The target was a DUF2249 domain-containing protein from Actinomycetota, possibly a single domain of a larger chain.

Target sequence: MNQPVEILPTAPQPAEPAGHACGCGGHDDADPVLDVRTIPHAIRHATVFGAFDAIAPGGSLVIVAPHAPRPLLAQLAERAPVDVEYLVEGPDAWHVRITRRTVD

Starting nanobody (VHH): QVQLQESGGGLVQAGGSLRLSCAASGSVSNILNMGWYRQAPGKQRELVAAITSAGRAAYANSVKGRFTISRDNAANTVYLQMNSLKPEDTAVYYCNVYLLRSSPGDRDYWGQGTQVTVSS

This is the structural model for those sequences.
């Protein structure tokens, strides 16, 4: 069993604390970031799907991609209902936050 | 451009049932998720239920077992069957759809809402 986590994600950080680079603190207070530009093409979708499936309902994943990741977003939206927020809209890199719609 | 038309709200006694419908029209070829949110007076809008084009549904814990979401992909219509209604289900219910469009056209669209009132 993993660590107990605070389920109160909103320590109001959904929008704020520009992340921090603590490498050892896997906590719910920052959205995980997956930079798909660094993932070999052959395993990219499987890697993203695995990360997405690991997120608890109500949790979010940020994807960093070289282009708007529309085919990938369509596939994720078929795996579970999602909210999508474009944090950075290119032109060099796209940062997209995908939240699994919560079931409380 | 997408238009959402909700229907089916109204006044019902506790224990009763209602079925909400929301038909999407306009440029609707790429609807991915459809769903229902609700907002009671003085509260924040909350998710009630959502469903993917593949039929995978998610529900708020407060409605599991009582509400069922479904969709007709050919008609671009989502339904919410609400059974065993309680006064705390009283709220304005909003239809929501997520469409994939040209970048950055991915957006949620919202209906104007339909009132559901559950009296004891």
């Amino acid at each position: 069993m993993n660590q107990p986590v605070e389920i109160l994600p909103t320590a109001p950080q959904p929008a704020e604390p520009a992340g921090h680079a603590c490498g050892c603190g896997g906590h719910d207070d920052a959205d995980p970031v997956l930079d798909v530009r660094t993932i070999p093409h052959a395993i990219r979708h499987a890697t993203v799907f695995g990360a997405f499936d690991a997120i608890a309902p109500g949790g979010s994943l940020v994807i960093v991609a070289p282009h708007a990741p529309r085919p990938l977003l369509a596939q994720l939206a078929e795996r579970a209902p999602v909210d999508v927020e474009y944090l950075v809209e290119g032109p060099d890199a796209w940062h997209v936050r995908i939240t699994r719609r919560t079931v409380d | 451009q997408v238009q959402l038309q909700e229907s089916g709200g109204g006044l019902v006694q506790a224990g009763g049932s209602l079925r909400l419908s929301c038909a999407a029209s306009g440029s609707v070829s790429n609807i991915l998720n459809m769903g229902w949110y609700r907002q009671a007076p003085g509260k924040q809008r909350e998710l009630v239920a959502a469903i993917t084009s593949a039929g995978r549904a998610a529900y708020a814990n407060s409605v599991k077992g009582r509400f069922t979401i479904s969709r007709d992909n050919a008609a671009n219509t989502v339904y919410l069957q609400m059974n065993s209604l309680k006064p705390e289900d009283t709220a304005v219910y909003y239809c929501n759809v997520y469409l994939l469009r040209s970048s950055p056209g991915d957006r949620d669209y919202w209906g104007q809402g339909t009132q559901v009132t559950v009296s004891s």

Numbering ran sequentially along each chain, with no antibody scheme. The site took in a helical stretch from Arg70 to Arg79, a turn at Ala80 and Pro81, a strand from Val82 to Glu89, and the chain's end from Arg100 to Asp104. The nanobody's CDR1 and CDR2 sat around the helix end and turn, while CDR3 reached along the strand to Arg70. All structures and outcomes here came from a computational model and remain unverified by experiment. Each trial was built on, and compared with, the best design so far, called the reference.

Trial 1 combined Ser53Phe in CDR2 with Asp106Lys in CDR3 and gave a predicted loss. Ser53 had hydrogen-bonded to the target's Glu78, while Asp106 had formed a salt bridge with its Arg70 and a hydrogen bond with its Tyr86. The variant could not be placed with confidence. Losing the hydroxyl or setting a positive charge near an arginine could each have been responsible.

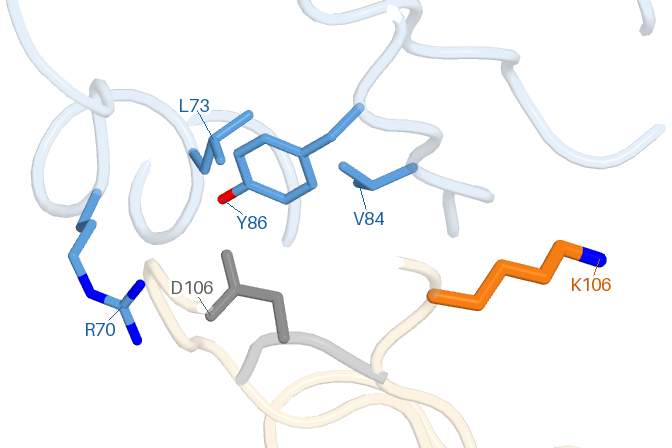
Asp106Lys laid onto the earlier pose near target Arg70, Leu73, Val84 and Tyr86, with the old side chain gray, the new one orange and target residues blue. The close-ups each come from a single predicted structure, whose polar contacts are dashed; the text counts only contacts that most of the models share.

Trial 2, Arg101Gly in CDR3, left predicted binding essentially unchanged. The binder's arginine had held the target's Arg70 through its backbone, and glycine kept that hydrogen bond, so the side chain appeared dispensable. Nearby, the binder's Leu100 reached target Leu73 and its Arg107 met target Tyr86, to no net benefit. The starting design remained the reference.

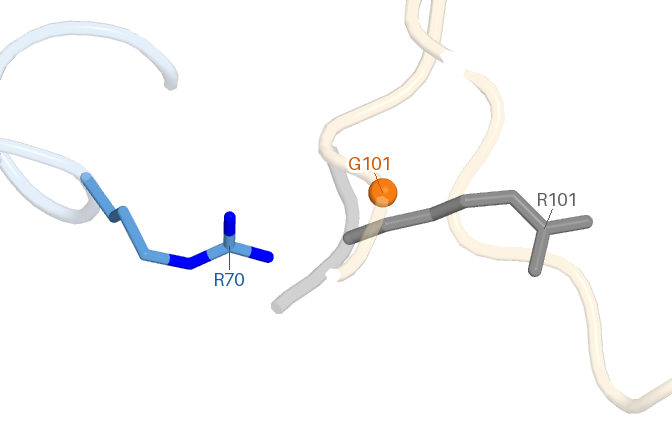
Arg101Gly beside the target's Arg70.

Trial 3 paired Ile51Phe in CDR2 with Arg101Lys in CDR3 and was predicted to weaken binding. Ile51 had only grazed the target's Pro81, and no reliable complex emerged. Since the binder's position 101 had tolerated losing its side chain altogether, the bulkier ring at 51 was the likelier cause, though it was not tested alone.

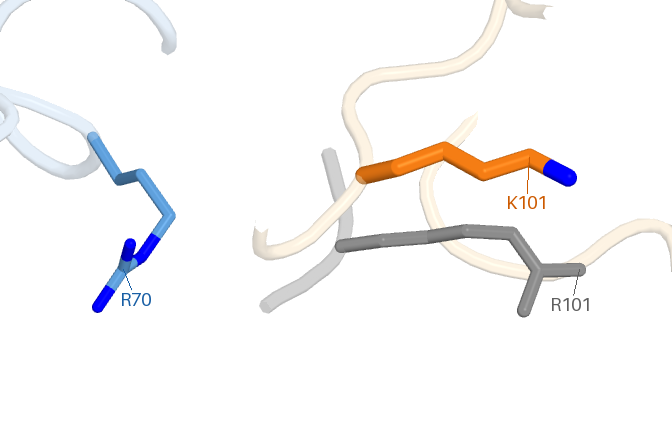
Arg101Lys beside the target's Arg70.

In trial 4, Asn33Thr in CDR1 and Ser102Lys in CDR3 brought a large predicted loss. Asn33 had lain against the target's Pro81 and hydrogen-bonded to the backbone of Ala77 and Val82, whereas Ser102 had just brushed target Arg70. The variant's placement was uncertain. Threonine probably lacked the reach of the amide, and lysine may have been repelled by the arginine.

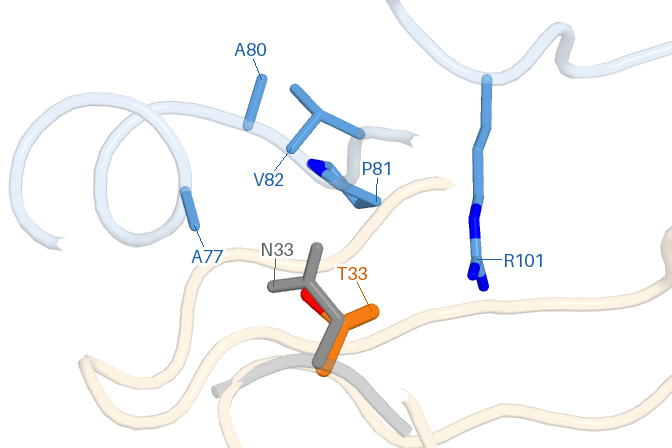
Asn33Thr with target Ala77, Ala80, Pro81, Val82 and Arg101.

Trial 5 made Arg56Lys and Ala58Pro in CDR2 and Leu100Phe in CDR3, for a predicted loss. Arg56 had rested on the target's Arg79, Ala58 had lightly touched Pro81 and Val103, and Leu100 had leaned on Arg70. The model settled on no clear arrangement. Proline could have distorted the binder's backbone, or phenylalanine could have fitted poorly, but the swaps could not be separated.

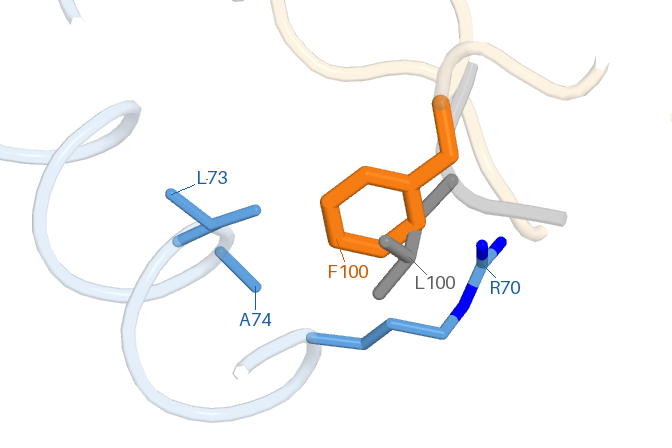
Leu100Phe with target Arg70, Leu73 and Ala74.

Trial 6, Asn96Phe with Leu100Gln in CDR3, was predicted to weaken binding sharply. Asn96 had hydrogen-bonded to the target's Arg101, which a phenyl ring could not do, and glutamine put a polar amide where leucine had met Arg70. With no trustworthy pose to inspect, either change remained a plausible cause.

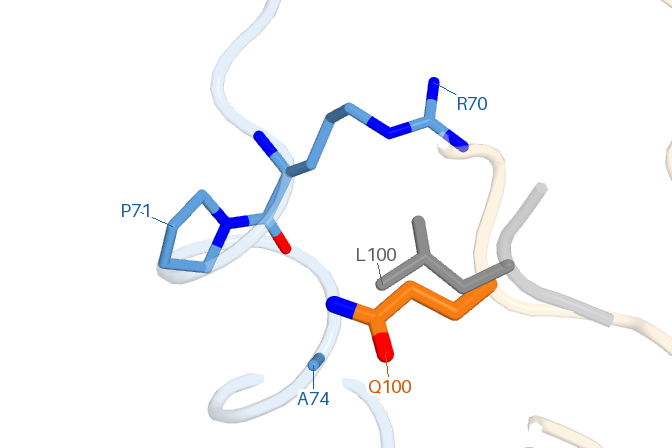
Leu100Gln laid onto the earlier pose near target Arg70, Pro71 and Ala74.

Trial 7 changed CDR2 with Ala50Ile, Thr52His and Arg56Leu, and the predicted loss was large. Ala50 had contacted the target's Pro81, Thr52 had nestled among Ala77, Glu78, Ala80 and Pro81, and Arg56 had met Arg79. The variant did not dock convincingly, perhaps because larger side chains at 50 and 52 crowded the turn.

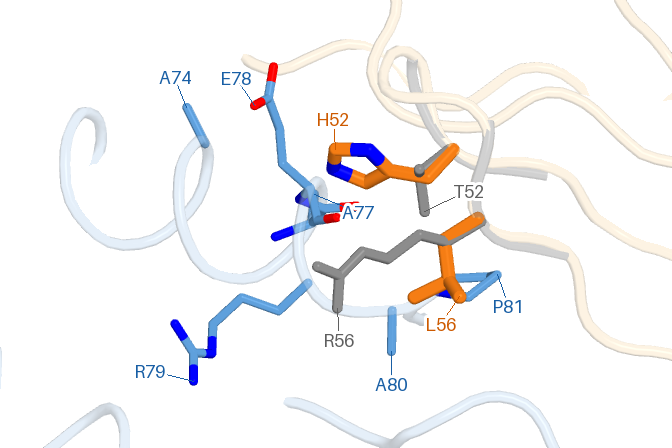
Thr52His and Arg56Leu laid onto the earlier pose near target Ala74 and Ala77 through Pro81.

Trial 8 made the single CDR2 swap Thr52Leu, which was predicted to weaken binding greatly. This alone was enough to cost the model its confidence in the complex. Threonine's snug seat between the target's helix end and Pro81 apparently could not take a longer, wholly nonpolar side chain.

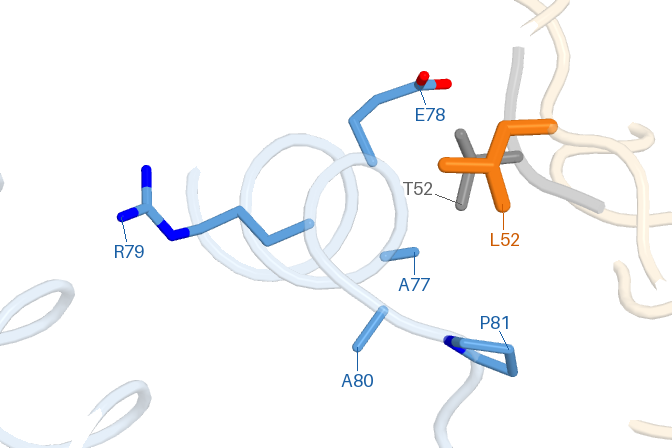
Thr52Leu with target Ala77 through Pro81.

Trial 9 brought together Tyr98Lys, Leu99Val and Pro104Gly in CDR3 and gave a predicted gain. Tyr98 had lain against the target's Val84; lysine instead ran along Val82 and Asp83 and formed a salt bridge with the aspartate. Pro104 had only skimmed target Glu89, but glycine, which has the backbone NH that proline lacks, hydrogen-bonded to it. Neither residue at 99 made steady contact.

Elsewhere, the binder's Leu100 gained target Leu73 and Val84, its Ala54 met Glu78, and its Asp108 no longer sat close to the like-charged Asp83. Against that, binder Leu32 lost target Ala74, and Asn33 lost its bond to Ala77. Better charge pairing and a more adaptable loop probably both helped, although no swap was isolated. All three were carried forward in the new reference.

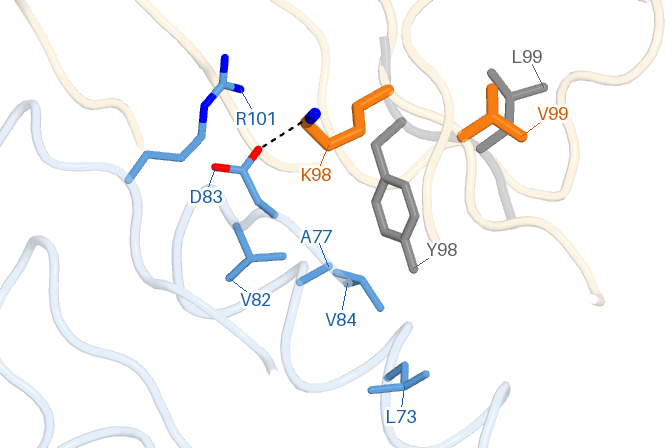
Tyr98Lys and Leu99Val with target Leu73, Ala77, Val82, Asp83, Val84 and Arg101.

Trial 10 combined Leu32Glu in CDR1 with Ala50Tyr in CDR2, and a large predicted loss followed. Leu32 had covered the target's Ala77, and Ala50 its Pro81. The variant had no well-defined position on the target. A charge against a nonpolar patch and a large ring in place of a methyl group both looked unfavorable.

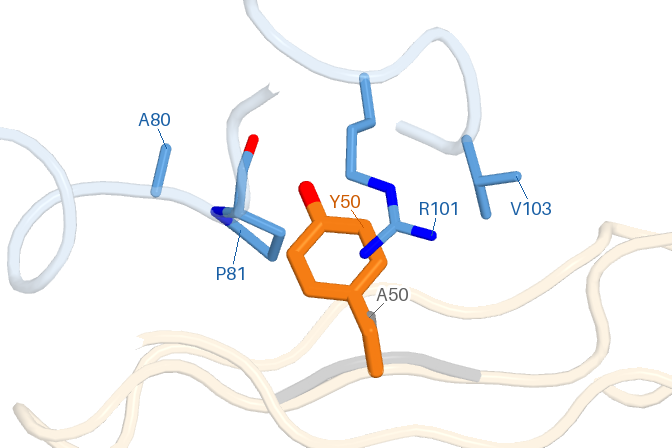
Ala50Tyr laid onto the earlier pose near target Ala80, Pro81, Arg101 and Val103.

Trial 11, Ala58Glu in CDR2 with Arg101Gly in CDR3, was predicted to strengthen binding. Where alanine had scarcely reached the target, glutamate lay against Pro81 and formed a salt bridge with target Arg100. The binder's Arg101 had by then been bonding through its backbone to target Tyr86; glycine bonded to both Tyr86 and Arg70. Binder Gly104 also gained a main-chain hydrogen bond with Tyr86. The glycine swap's neutral showing in trial 2 pointed toward the salt bridge, but CDR3 had changed since, so the credit stayed uncertain. Both swaps entered the reference.

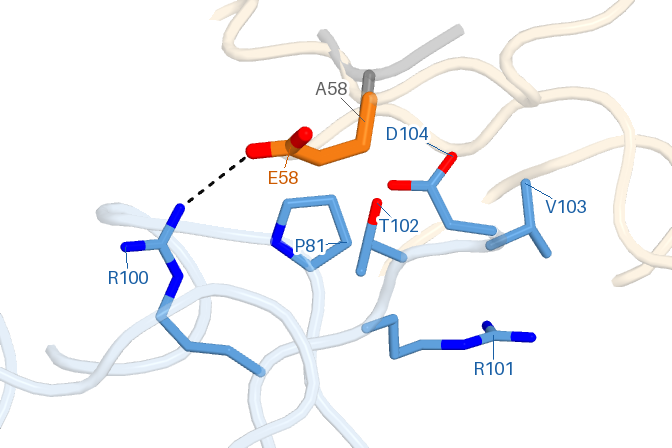
Ala58Glu with target Pro81 and Arg100 through Asp104.

Trial 12 introduced Leu32Phe in CDR1, Thr52Phe in CDR2 and Gly104Leu in CDR3, giving a large predicted loss. Leu32 had contacted the target's Ala77, Thr52 had added a hydrogen bond to the backbone of Glu78, and Gly104 had bonded to Tyr86 and Glu89. No dependable pose was found. Every swap added bulk, and trial 8 suggested that the one at 52 could have sufficed.

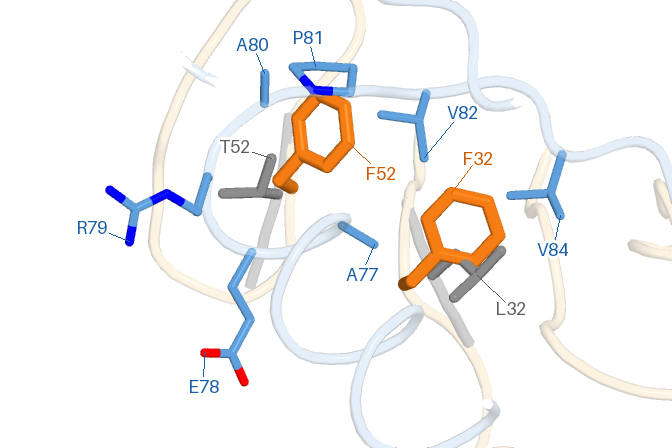
Thr52Phe and Leu32Phe laid onto the earlier pose near target Ala77 through Val82 and Val84.

In trial 13, Asn33Leu in CDR1 with Leu100Thr and Gly105Ala in CDR3 was predicted to weaken binding severely. Leucine at 33 could not reproduce the amide's bonds to the target backbone. Threonine was probably too short for the patch of target Arg70, Leu73, Val84 and Tyr86 that Leu100 had filled, and Gly105 had only brushed the strand. The complex was too uncertain to apportion blame.

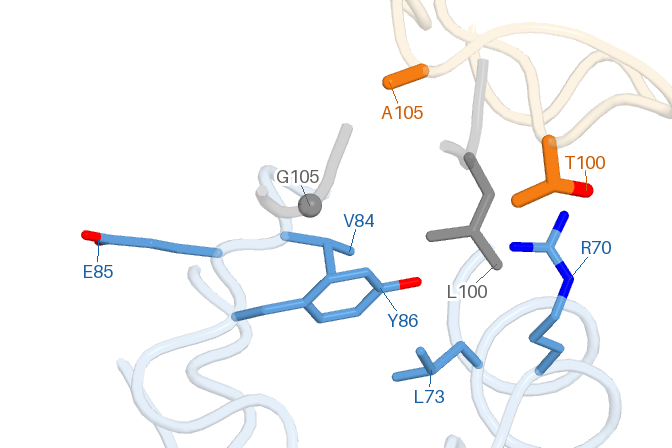
Leu100Thr and Gly105Ala laid onto the earlier pose near target Arg70, Leu73, Val84, Glu85 and Tyr86.

Trial 14 made Val28Ile in CDR1 and produced a predicted gain. Neither side chain held any steady contact with the target, although the binder's Leu32 now reached target Val84. The extra carbon may have shifted CDR1, but the contacts did not really explain the result. This design became the reference.

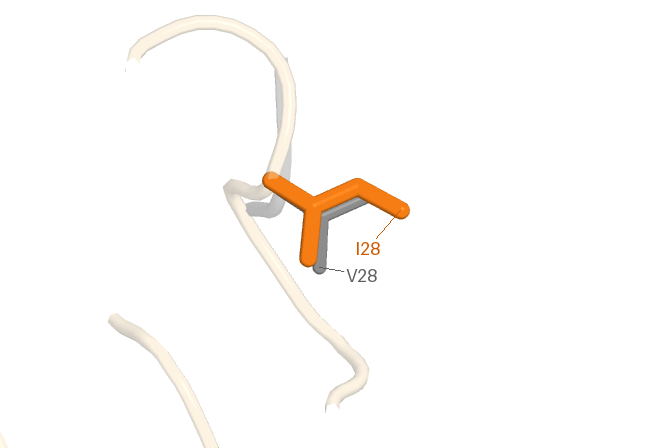
Val28Ile, with no target residue close enough to be drawn.

Trial 15 paired Ser29Asp in CDR1 with Ser102Asp in CDR3, and predicted binding stayed about the same. Position 29 remained out of steady contact, while Asp102 turned a glancing approach to the target's Arg70 into a salt bridge. The cost of stripping water from the charges may have offset the attraction. Neither swap was kept.

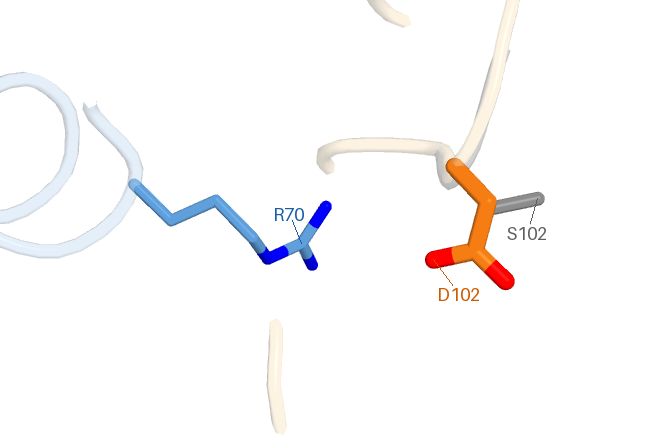
Ser102Asp beside the target's Arg70.

Trial 16, Leu100Tyr in CDR3, gave a large predicted loss. Leucine had fitted among the target's Arg70, Leu73, Val84 and Tyr86, and with tyrosine the model could no longer seat the nanobody reliably. Together with the phenylalanine, glutamine and threonine variants, this suggested a patch selective for both shape and nonpolar character, though only tyrosine was tested alone.

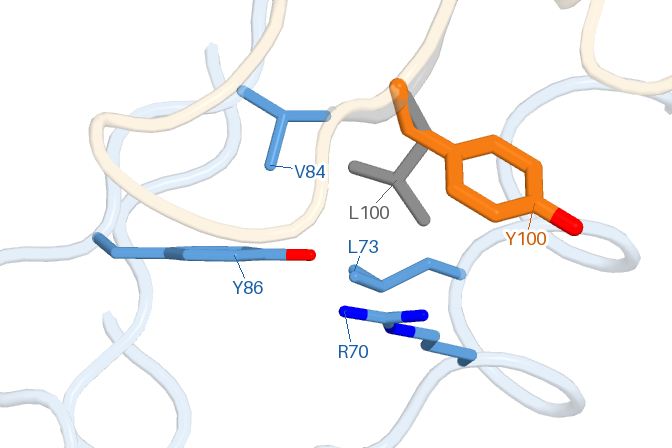
Leu100Tyr with target Arg70, Leu73, Val84 and Tyr86.

The best design overall was that of trial 14, carrying Val28Ile, Ala58Glu, Tyr98Lys, Leu99Val, Arg101Gly and Pro104Gly. It had a confidently modelled interface and a large predicted gain over the start.

Final sequence: QVQLQESGGGLVQAGGSLRLSCAASGSISNILNMGWYRQAPGKQRELVAAITSAGRAEYANSVKGRFTISRDNAANTVYLQMNSLKPEDTAVYYCNVKVLGSSGGDRDYWGQGTQVTVSS

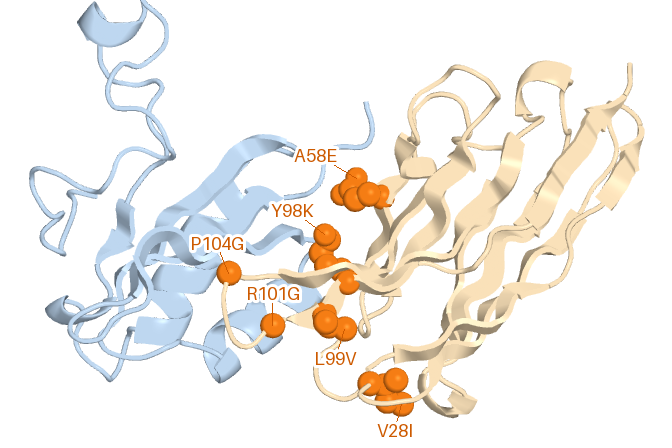
The whole final complex, with the target pale blue, the binder pale orange and side chains that differ from the start as orange spheres.

The predictions favored a close fit around the target's helix end and Pro81, with a small Ala50, a compact, polar Thr52 and an Asn33 amide able to bond to the target backbone. They favored leucine at binder position 100 for the Leu73, Val84 and Tyr86 patch, with Leu32 covering target Ala77 and Val84 and isoleucine at 28 perhaps helping indirectly. The preferred designs also set Lys98 against target Asp83 and Glu58 against target Arg100, and used glycines at 101 and 104 whose backbones bonded to target Arg70, Tyr86 and Glu89.

The clearest things to avoid were leucine at binder position 52 and tyrosine at 100. On the weaker evidence of combined swaps, the predictions also disfavored bulk at 50, replacing Leu32 or Asn33, and lysine near the target's Arg70. An added salt bridge to that arginine brought no evident predicted benefit.